Q: An arginine on a loop of the target lies among acidic and hydrophobic neighbours, at the site where a 77-residue minibinder is modelled. The target is a SUKH-4 family immunity protein from Streptomyces, possibly a single domain of it.

Target sequence: MNRSDLIRIFGPALAPVLRPDEVPGQVMEDRARFTLQSIGVPTSVGDAVVTDLHDMTPVREFLNGITLPIWAQSQHILKLGLFLDSFLCLNGFDGSVILLTRDLDETPTALSSDLYSFVCILVAVSESVYRGEGPDSLDISALVERIDPGSQSASSTWQELADRLAG

Starting binder: LRRRRGLSREEEAVLDAAWKLLAFPDPAEQEKLVERAKKNPKSAEVLYEFLKEVADSQHPKVRYIAQIGIEELEAFR

Structure prediction before any mutation:
Amino acid sequence: MNRSDLIRIFGPALAPVLRPDEVPGQVMEDRARFTLQSIGVPTSVGDAVVTDLHDMTPVREFLNGITLPIWAQSQHILKLGLFLDSFLCLNGFDGSVILLTRDLDETPTALSSDLYSFVCILVAVSESVYRGEGPDSLDISALVERIDPGSQSASSTWQELADRLAG
Amino acid sequence: LRRRRGLSREEEAVLDAAWKLLAFPDPAEQEKLVERAKKNPKSAEVLYEFLKEVADSQHPKVRYIAQIGIEELEAFR
């Protein structure tokens, strides 16, 4: 998947990239930096996924006053936006994409192993919904395994997104 | 945590909306949320307790949203 593919689906205004000086220093993982600068991240998918690349604040600073689980206290855990009813977070150290739910679980809810894979899965889910055929046309588990092998624990969360978008 | 307390669907929805409001603070959405919560005392109570947890946030927009919501809910109580 490349910049042109993302623009075709969302339009250039709704899939921004960052200039090098806009990428937070906490984003150390190379594929995440490449995705932010050269691919883009959709700003909105059906009001169910919302991002703001220009406000990637460490969640510990954003949510100070709330007792966060230990994993969310790292300065590398940045708020990327919202995914359904949860904070969409980027781990700037390893590039993984995770959810901080209101339940504040001690184990993070993994969504993808890296930001590039997150964008690829998001695009594929969005395309499948827009071009959805019959009720058996979408296999989220197979999609996740194909794009991001080993992230099967995230399949139910991606399915919930697909269901929300199909509405 | 809060979901484990046996809250109603409406109370959970109010807290879900509050969680989302912290991620993208918006005074118009905060106003809608407070008015929604005022429709029953338990929803107003759970929203009030939630906002008090972030009332001293170092993030100016979060602090503002929480303070305004707390003031409106205190007047309702």

How do the two meet?

A: Every structure and binding effect here is computed, and none is measured. That arginine is the target's Arg102, which forms salt bridges with Glu12 and Asp16 in the binder's first helix. Further along, the binder's Trp19, Ala23 and Phe24 cover a hydrophobic patch that includes the target's Leu82 and Phe87. A later binder loop runs past the target's Phe62. Each trial mutates the baseline, the best binder so far.

Q: Trial 1 makes Leu15Phe and Leu22Phe, both in the first helix. What happens?

A: The predicted effect is strongly negative. Leu15 rests against the target's Arg102 and Leu22 against its Leu63. Phenylalanine keeps the hydrophobic character but is larger and flat, so crowding is a possible cause. The variant has no reliable placement, leaving its contacts unknown.

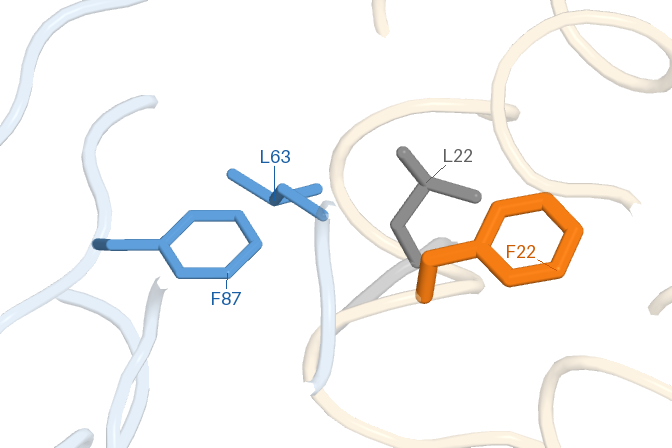
Leu22Phe near the target's Leu63 and Phe87, with the old side chain gray, the new one orange and target residues blue. These views use one predicted model apiece and draw its polar contacts as dashes; the text follows the consensus of the predictions, so the two can differ.

Q: What about Asp16Trp, Lys20Tyr and Gln58Asn in trial 2?

A: The variant ranks far worse, and its position is uncertain. Asp16 pairs with the target's Arg102 and Lys20 with its Asp85, and neutral aromatic rings can form neither salt bridge. That may outweigh the shortening of Gln58, which lies against the target's Asn64.

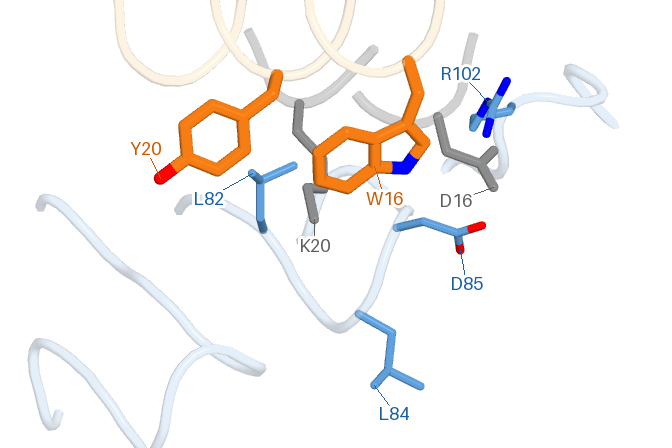
Asp16Trp and Lys20Tyr with the target's Leu82, Asp85 and Arg102.

Q: Trial 3 combines Lys20Ile with Gln58Asn. How does it fare?

A: It ranks better and becomes the baseline. Ile20 still touches the target's Asp85 but loses the salt bridge and the Leu82 contact. Asn58 trades contact with the target's Asn64 for a hydrogen bond between its own backbone and that of the target's Glu61. Meanwhile the binder's Trp19 loses its hydrogen bond to the target's Leu100. The new backbone bond may compensate, though neither mutation is tested alone.

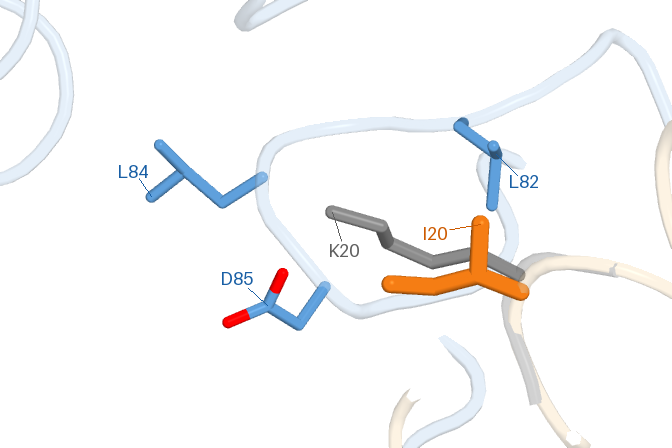
Lys20Ile beside the target's Leu82, Leu84 and Asp85.

Q: And trial 4, with Leu1Phe at the N-terminus and His59Lys in the later loop?

A: Predicted affinity is about the same, so the baseline stays. Phe1 keeps leucine's contact with the target's Ile66, reaches Leu104 and hydrogen bonds through its backbone to Arg102. Lys59 stays against the target's Phe62 and adds a salt bridge to Asp55. These extra contacts do not explain the flat result.

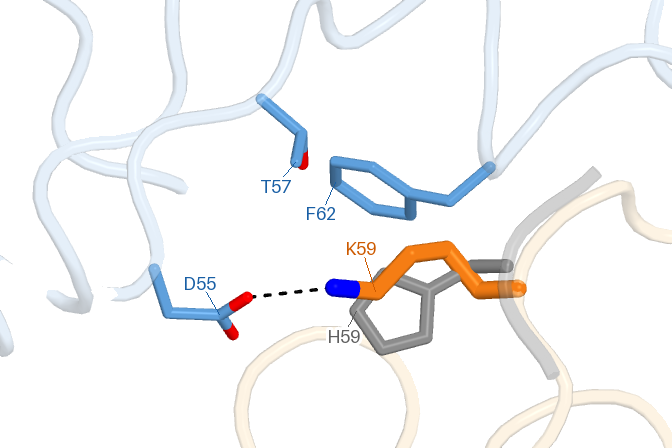
His59Lys with the target's Asp55, Thr57 and Phe62.

Q: What do Phe24Met and Asn58His do in trial 5?

A: The ranking is essentially unchanged, and neither is kept. Flexible Met24 retains the ring's contacts with the target's Val50, Gly81 and Leu82 but loses Thr51 and Asp52. His58 preserves the backbone bond to the target's Glu61 and adds a hydrogen bond to Asn64, while the binder's Trp19 regains its bond to the target's Leu100. Gains and losses may cancel.

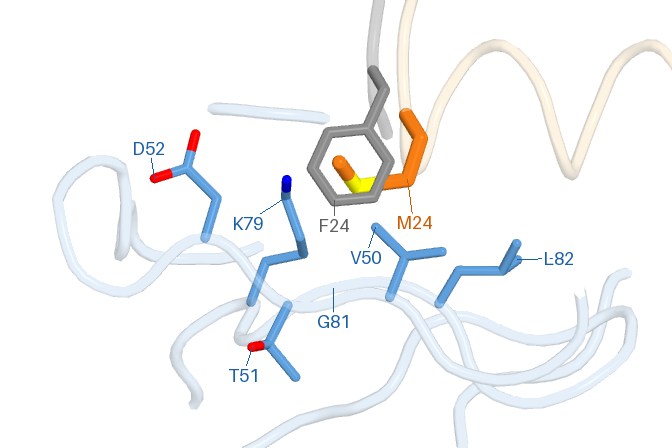
Phe24Met among the target's Val50, Thr51, Asp52, Gly81 and Leu82.

Q: Trial 6 changes two neighbours, Ala23Leu and Phe24Ile. What is the result?

A: The pair is predicted to impair binding severely, and no dependable complex emerges. Ala23 sits against the target's Leu82 and Phe87, close enough for its backbone to hydrogen bond to Lys79. Leucine may not fit there, and branched isoleucine may cover the adjoining surface less well than Phe24.

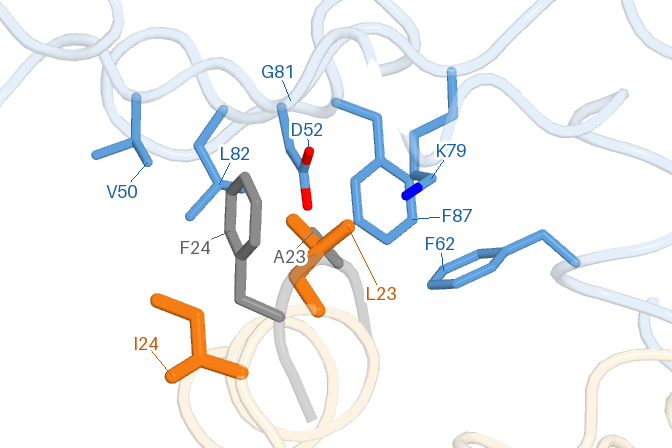
Ala23Leu and Phe24Ile near the target's Val50, Lys79, Leu82 and Phe87.

Q: How does trial 7 go, with Arg4Tyr, Glu12Lys and Val62Glu?

A: It is far inferior by the score. In the baseline, Arg4 pairs with the target's Asp103, Glu12 pairs with its Arg102, and the binder's Val62 touches the target's Phe62. The mutations remove one charge, reverse another and put an acid by an aromatic ring. Any could be responsible, and the new arrangement is unresolved.

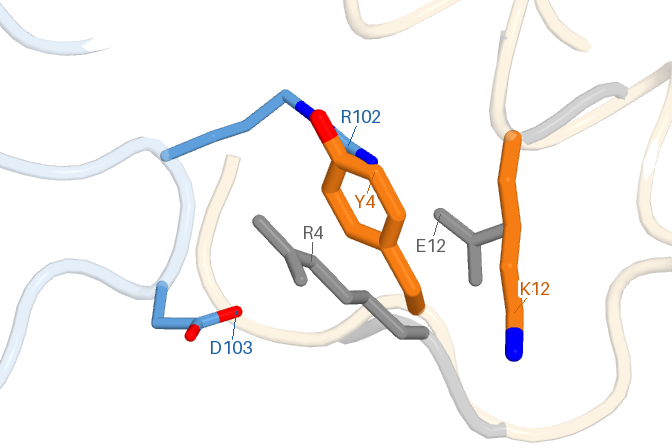
Arg4Tyr and Glu12Lys, overlaid on the earlier pose, by the target's Arg102 and Asp103.

Q: Trial 8 brings Asp16Gly, Asp56Leu and Asn58Tyr. Where does it land?

A: Predicted affinity falls sharply. Gly16 only grazes the target's Arg102, so that salt bridge is gone. Leu56 and Tyr58 keep their backbone bonds and add contacts along the target's Glu61, Asn64 and Gly65, but the binder's Leu1 and Val54 leave the target's Ile66, and Ile20 leaves its Asp85. Glycine also tends to destabilize helices, so the damage plausibly starts at position 16.

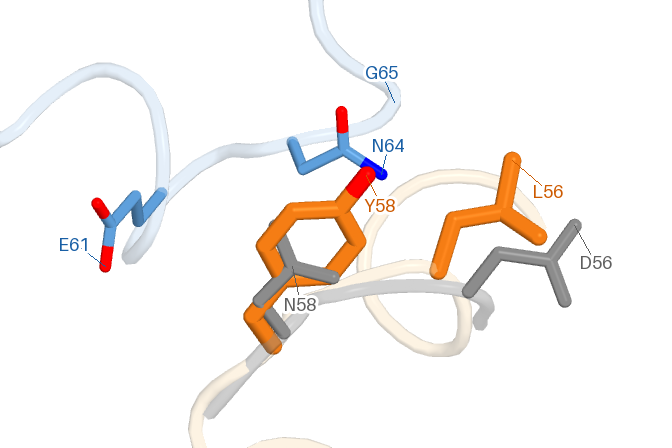
Asn58Tyr and Asp56Leu along the target's Glu61, Asn64 and Gly65.

Q: What comes of Trp19Phe, Leu22Lys and Ala23Gln in trial 9?

A: They rank far worse, with no trustworthy binding geometry. Trp19 spans the target's Leu63, Phe87, Leu100 to Arg102, and Leu104, an area phenylalanine probably cannot cover. The other mutations bring a charge and a longer polar side chain to the same hydrophobic face.

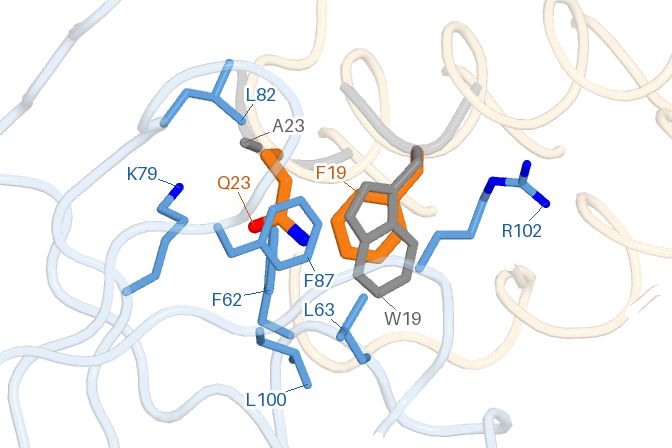
Trp19Phe and Ala23Gln, overlaid on the earlier pose, near the target's Leu82, Phe87 and Leu100.

Q: And Ile20Trp with Val54Phe, in trial 10?

A: The predicted effect is heavily negative. Ile20 touches the target's Asp85, and Val54, in the third helix, touches its Ile66. Large rings may overfill either spot, but the modelled complex is too uncertain to show which.

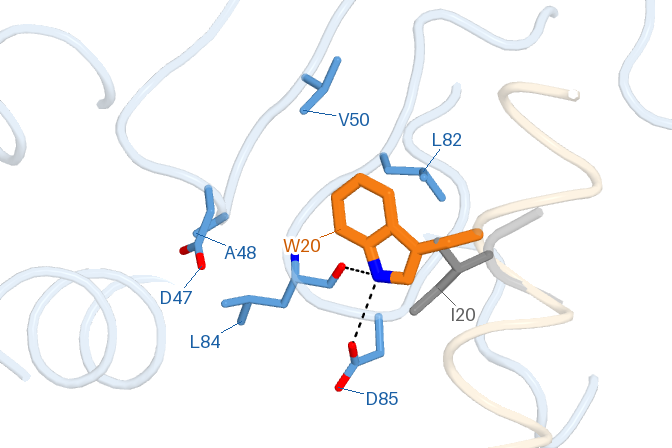
Ile20Trp near the target's Val50, Leu82, Leu84 and Asp85.

Q: Trial 11 makes Arg2Lys, Arg4Lys and Leu22Glu. What follows?

A: The variant is much inferior by the score and cannot be placed reliably. Arg2 lies against the target's Leu104 and Arg4 pairs with its Asp103, and lysine at least preserves their charge. Leu22 only brushes the target's Phe62, Leu63 and Phe87, but an acid in those nonpolar surroundings seems the likelier problem.

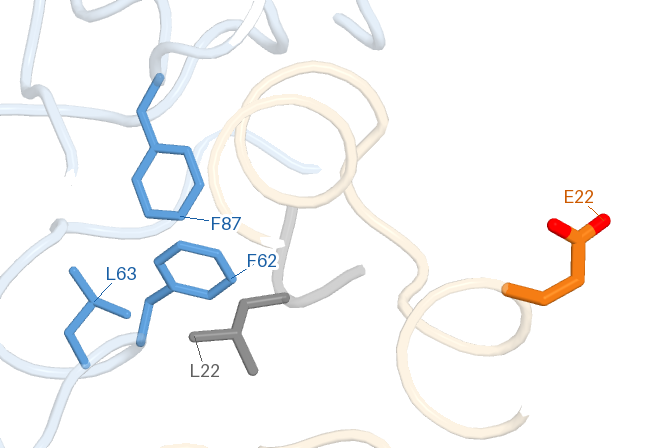
Leu22Glu, overlaid on the earlier pose, beside the target's Phe62, Leu63 and Phe87.

Q: How do Gln30Leu and His59Lys fare in trial 12?

A: Predicted affinity falls steeply, and the binder's position becomes doubtful. Gln30, in the second helix, has no lasting target contact, while His59 leans on the target's Phe62. Since trial 4 tolerates Lys59, suspicion falls on Leu30 or the combination, though the contacts offer no explanation.

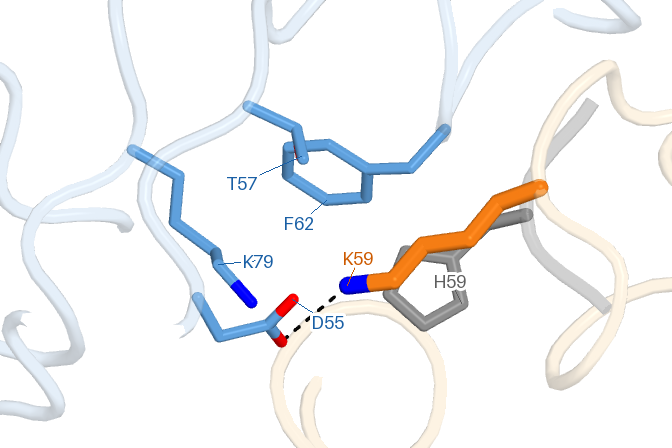
His59Lys near the target's Asp55, Phe62 and Lys79.

Q: What about trial 13, Trp19Asp and Phe24Leu?

A: It ranks far worse and yields no credible complex. Aspartate replaces a broad ring with a small charged group facing the target's Phe87 and Leu100, where shedding water would be costly. Leucine also offers less surface to the target's Val50 and Leu82, but methionine is tolerated there in trial 5, so Asp19 is the stronger suspect.

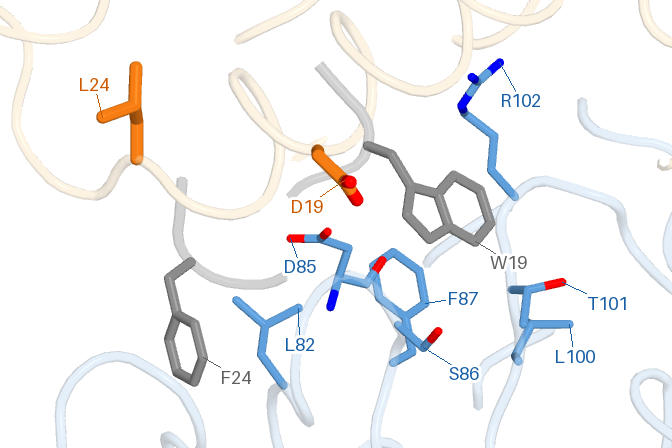
Trp19Asp and Phe24Leu, overlaid on the earlier pose, with the target's Leu82, Phe87 and Leu100.

Q: Trial 14 pairs Arg4Glu with Leu22Arg. What is predicted?

A: Binding is predicted to be greatly impaired, with no settled pose. Glu4 would repel the target's Asp103, which Arg4 attracts. Arg22 would bring a charge to the target's Phe62, Leu63 and Phe87, a poor chemical match for a patch that leucine borders.

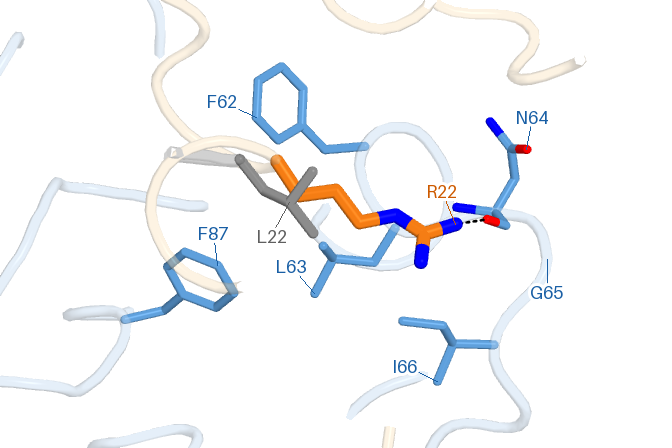
Leu22Arg near the target's Phe62, Leu63, Ile66 and Phe87.

Q: What do Arg5Lys, Ile20Lys and His59Lys do in trial 15?

A: Predicted affinity rises, and all three enter the baseline. Restored Lys20 recovers its salt bridge with the target's Asp85 and its contact with Leu82. Lys59 stays against the target's Phe62 and pairs with Asp55, despite the like charge of Lys79 nearby. Position 5 has no steady contact either way. The binder's Trp19 regains its hydrogen bond to the target's Leu100 but leaves Leu63. The salt bridges are a plausible source of the gain, although Lys59 brings no evident benefit in earlier trials.

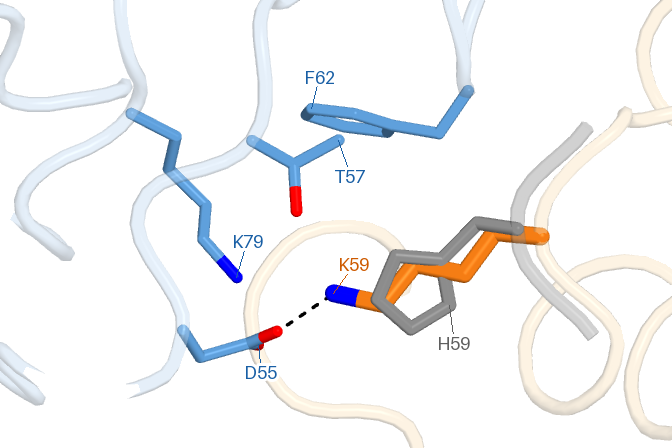
His59Lys with the target's Asp55, Thr57, Phe62 and Lys79.

Q: And trial 16, with Trp19Val and Asp56Asn?

A: The predicted effect is strongly negative, and the placement is unreliable. Valine is hydrophobic but lacks both tryptophan's reach and its ring NH, which can bond to the backbone of the target's Leu100. Asp56 binds the target's Asn64 through its backbone, which asparagine could also do, so losing Trp19 probably matters more.

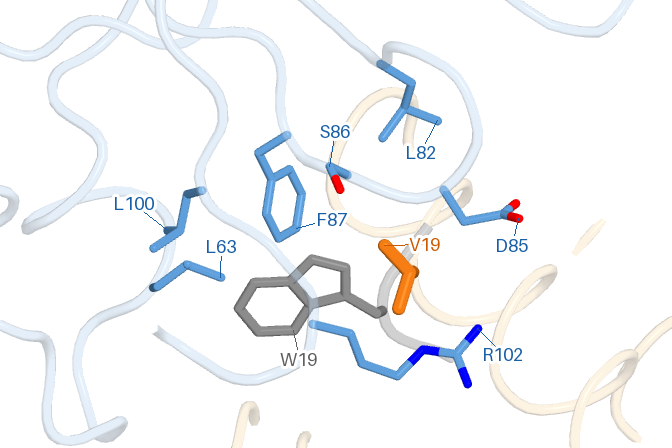
Trp19Val facing the target's Phe87, Leu100 and Arg102.

Q: Trial 17 makes Leu1Phe and Leu7Tyr in the N-terminal loop. How does it rank?

A: It is superior by the score and becomes the baseline. Leu1 touches only the target's Leu104, whereas Phe1 also reaches Ile66 and Arg102, with a backbone hydrogen bond to the arginine. Tyr7 skims that arginine, where Leu7 has no steady contact, and the binder's Arg3 gains a backbone bond to the target's Asp103. The loop may be better anchored, but Phe1 gives no gain in trial 4 and cannot take sole credit.

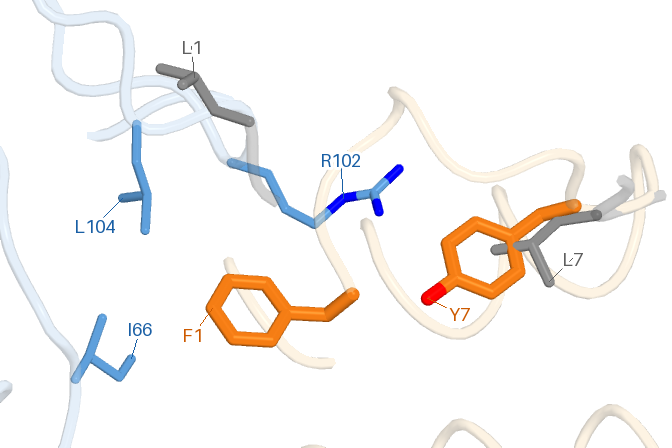
Leu1Phe and Leu7Tyr by the target's Ile66, Arg102 and Leu104, with the old binder overlaid on the new pose.

Q: What happens with Leu22Lys and Lys59Ile in trial 18?

A: The variant ranks far worse and has no well-defined complex. Leu22 now rests against the target's Phe87, where a charge probably fits poorly. Isoleucine also cannot keep Lys59's salt bridge to the target's Asp55.

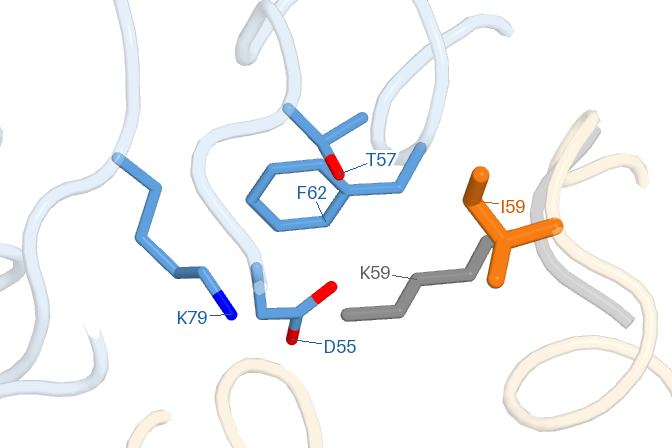
Lys59Ile, overlaid on the earlier pose, near the target's Asp55, Phe62 and Lys79.

Q: Which design is best overall?

A: The trial 17 design, which ranks far better than the start and has a confidently predicted interface. It carries Leu1Phe, Arg5Lys, Leu7Tyr, Gln58Asn and His59Lys, with position 20 back at lysine.

Final binder: FRRRKGYSREEEAVLDAAWKLLAFPDPAEQEKLVERAKKNPKSAEVLYEFLKEVADSNKPKVRYIAQIGIEELEAFR

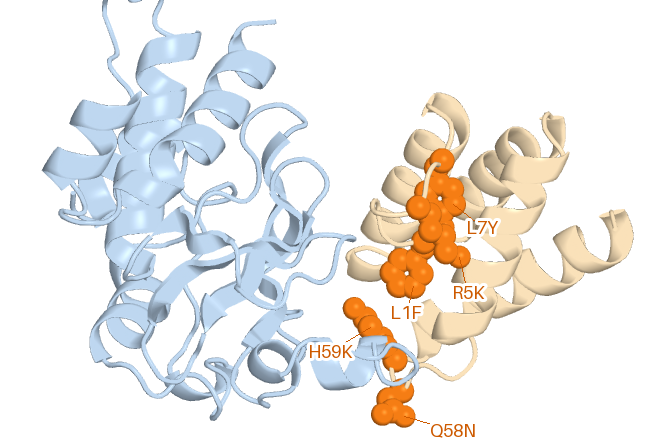
The final complex, with the target pale blue, the binder pale orange and side chains that differ from the start as orange spheres.

Q: What does this target want from a binder?

A: The predictions favor a hydrophobic centre on the binder: tryptophan at 19 over the target's Phe87 and Leu100, leucine at 22, a small alanine at 23, and phenylalanine or possibly methionine at 24.

Around that centre they favor complementary charges. The binder's Glu12 and Asp16 meet the target's Arg102, Arg3 meets its Asp103, Lys20 its Asp85 and Lys59 its Asp55. At the edges, the best design has an aromatic Phe1 by the target's Ile66 and Leu104, and a loop from 56 to 58 that hydrogen bonds along the target's Glu61 to Asn64.

The predictions argue against shrinking Trp19, enlarging Ala23, putting a charge at 22 or a large ring at 20, and removing the acids that face the target's Arg102. Every trial changes several residues together, so these position-by-position preferences remain inferences.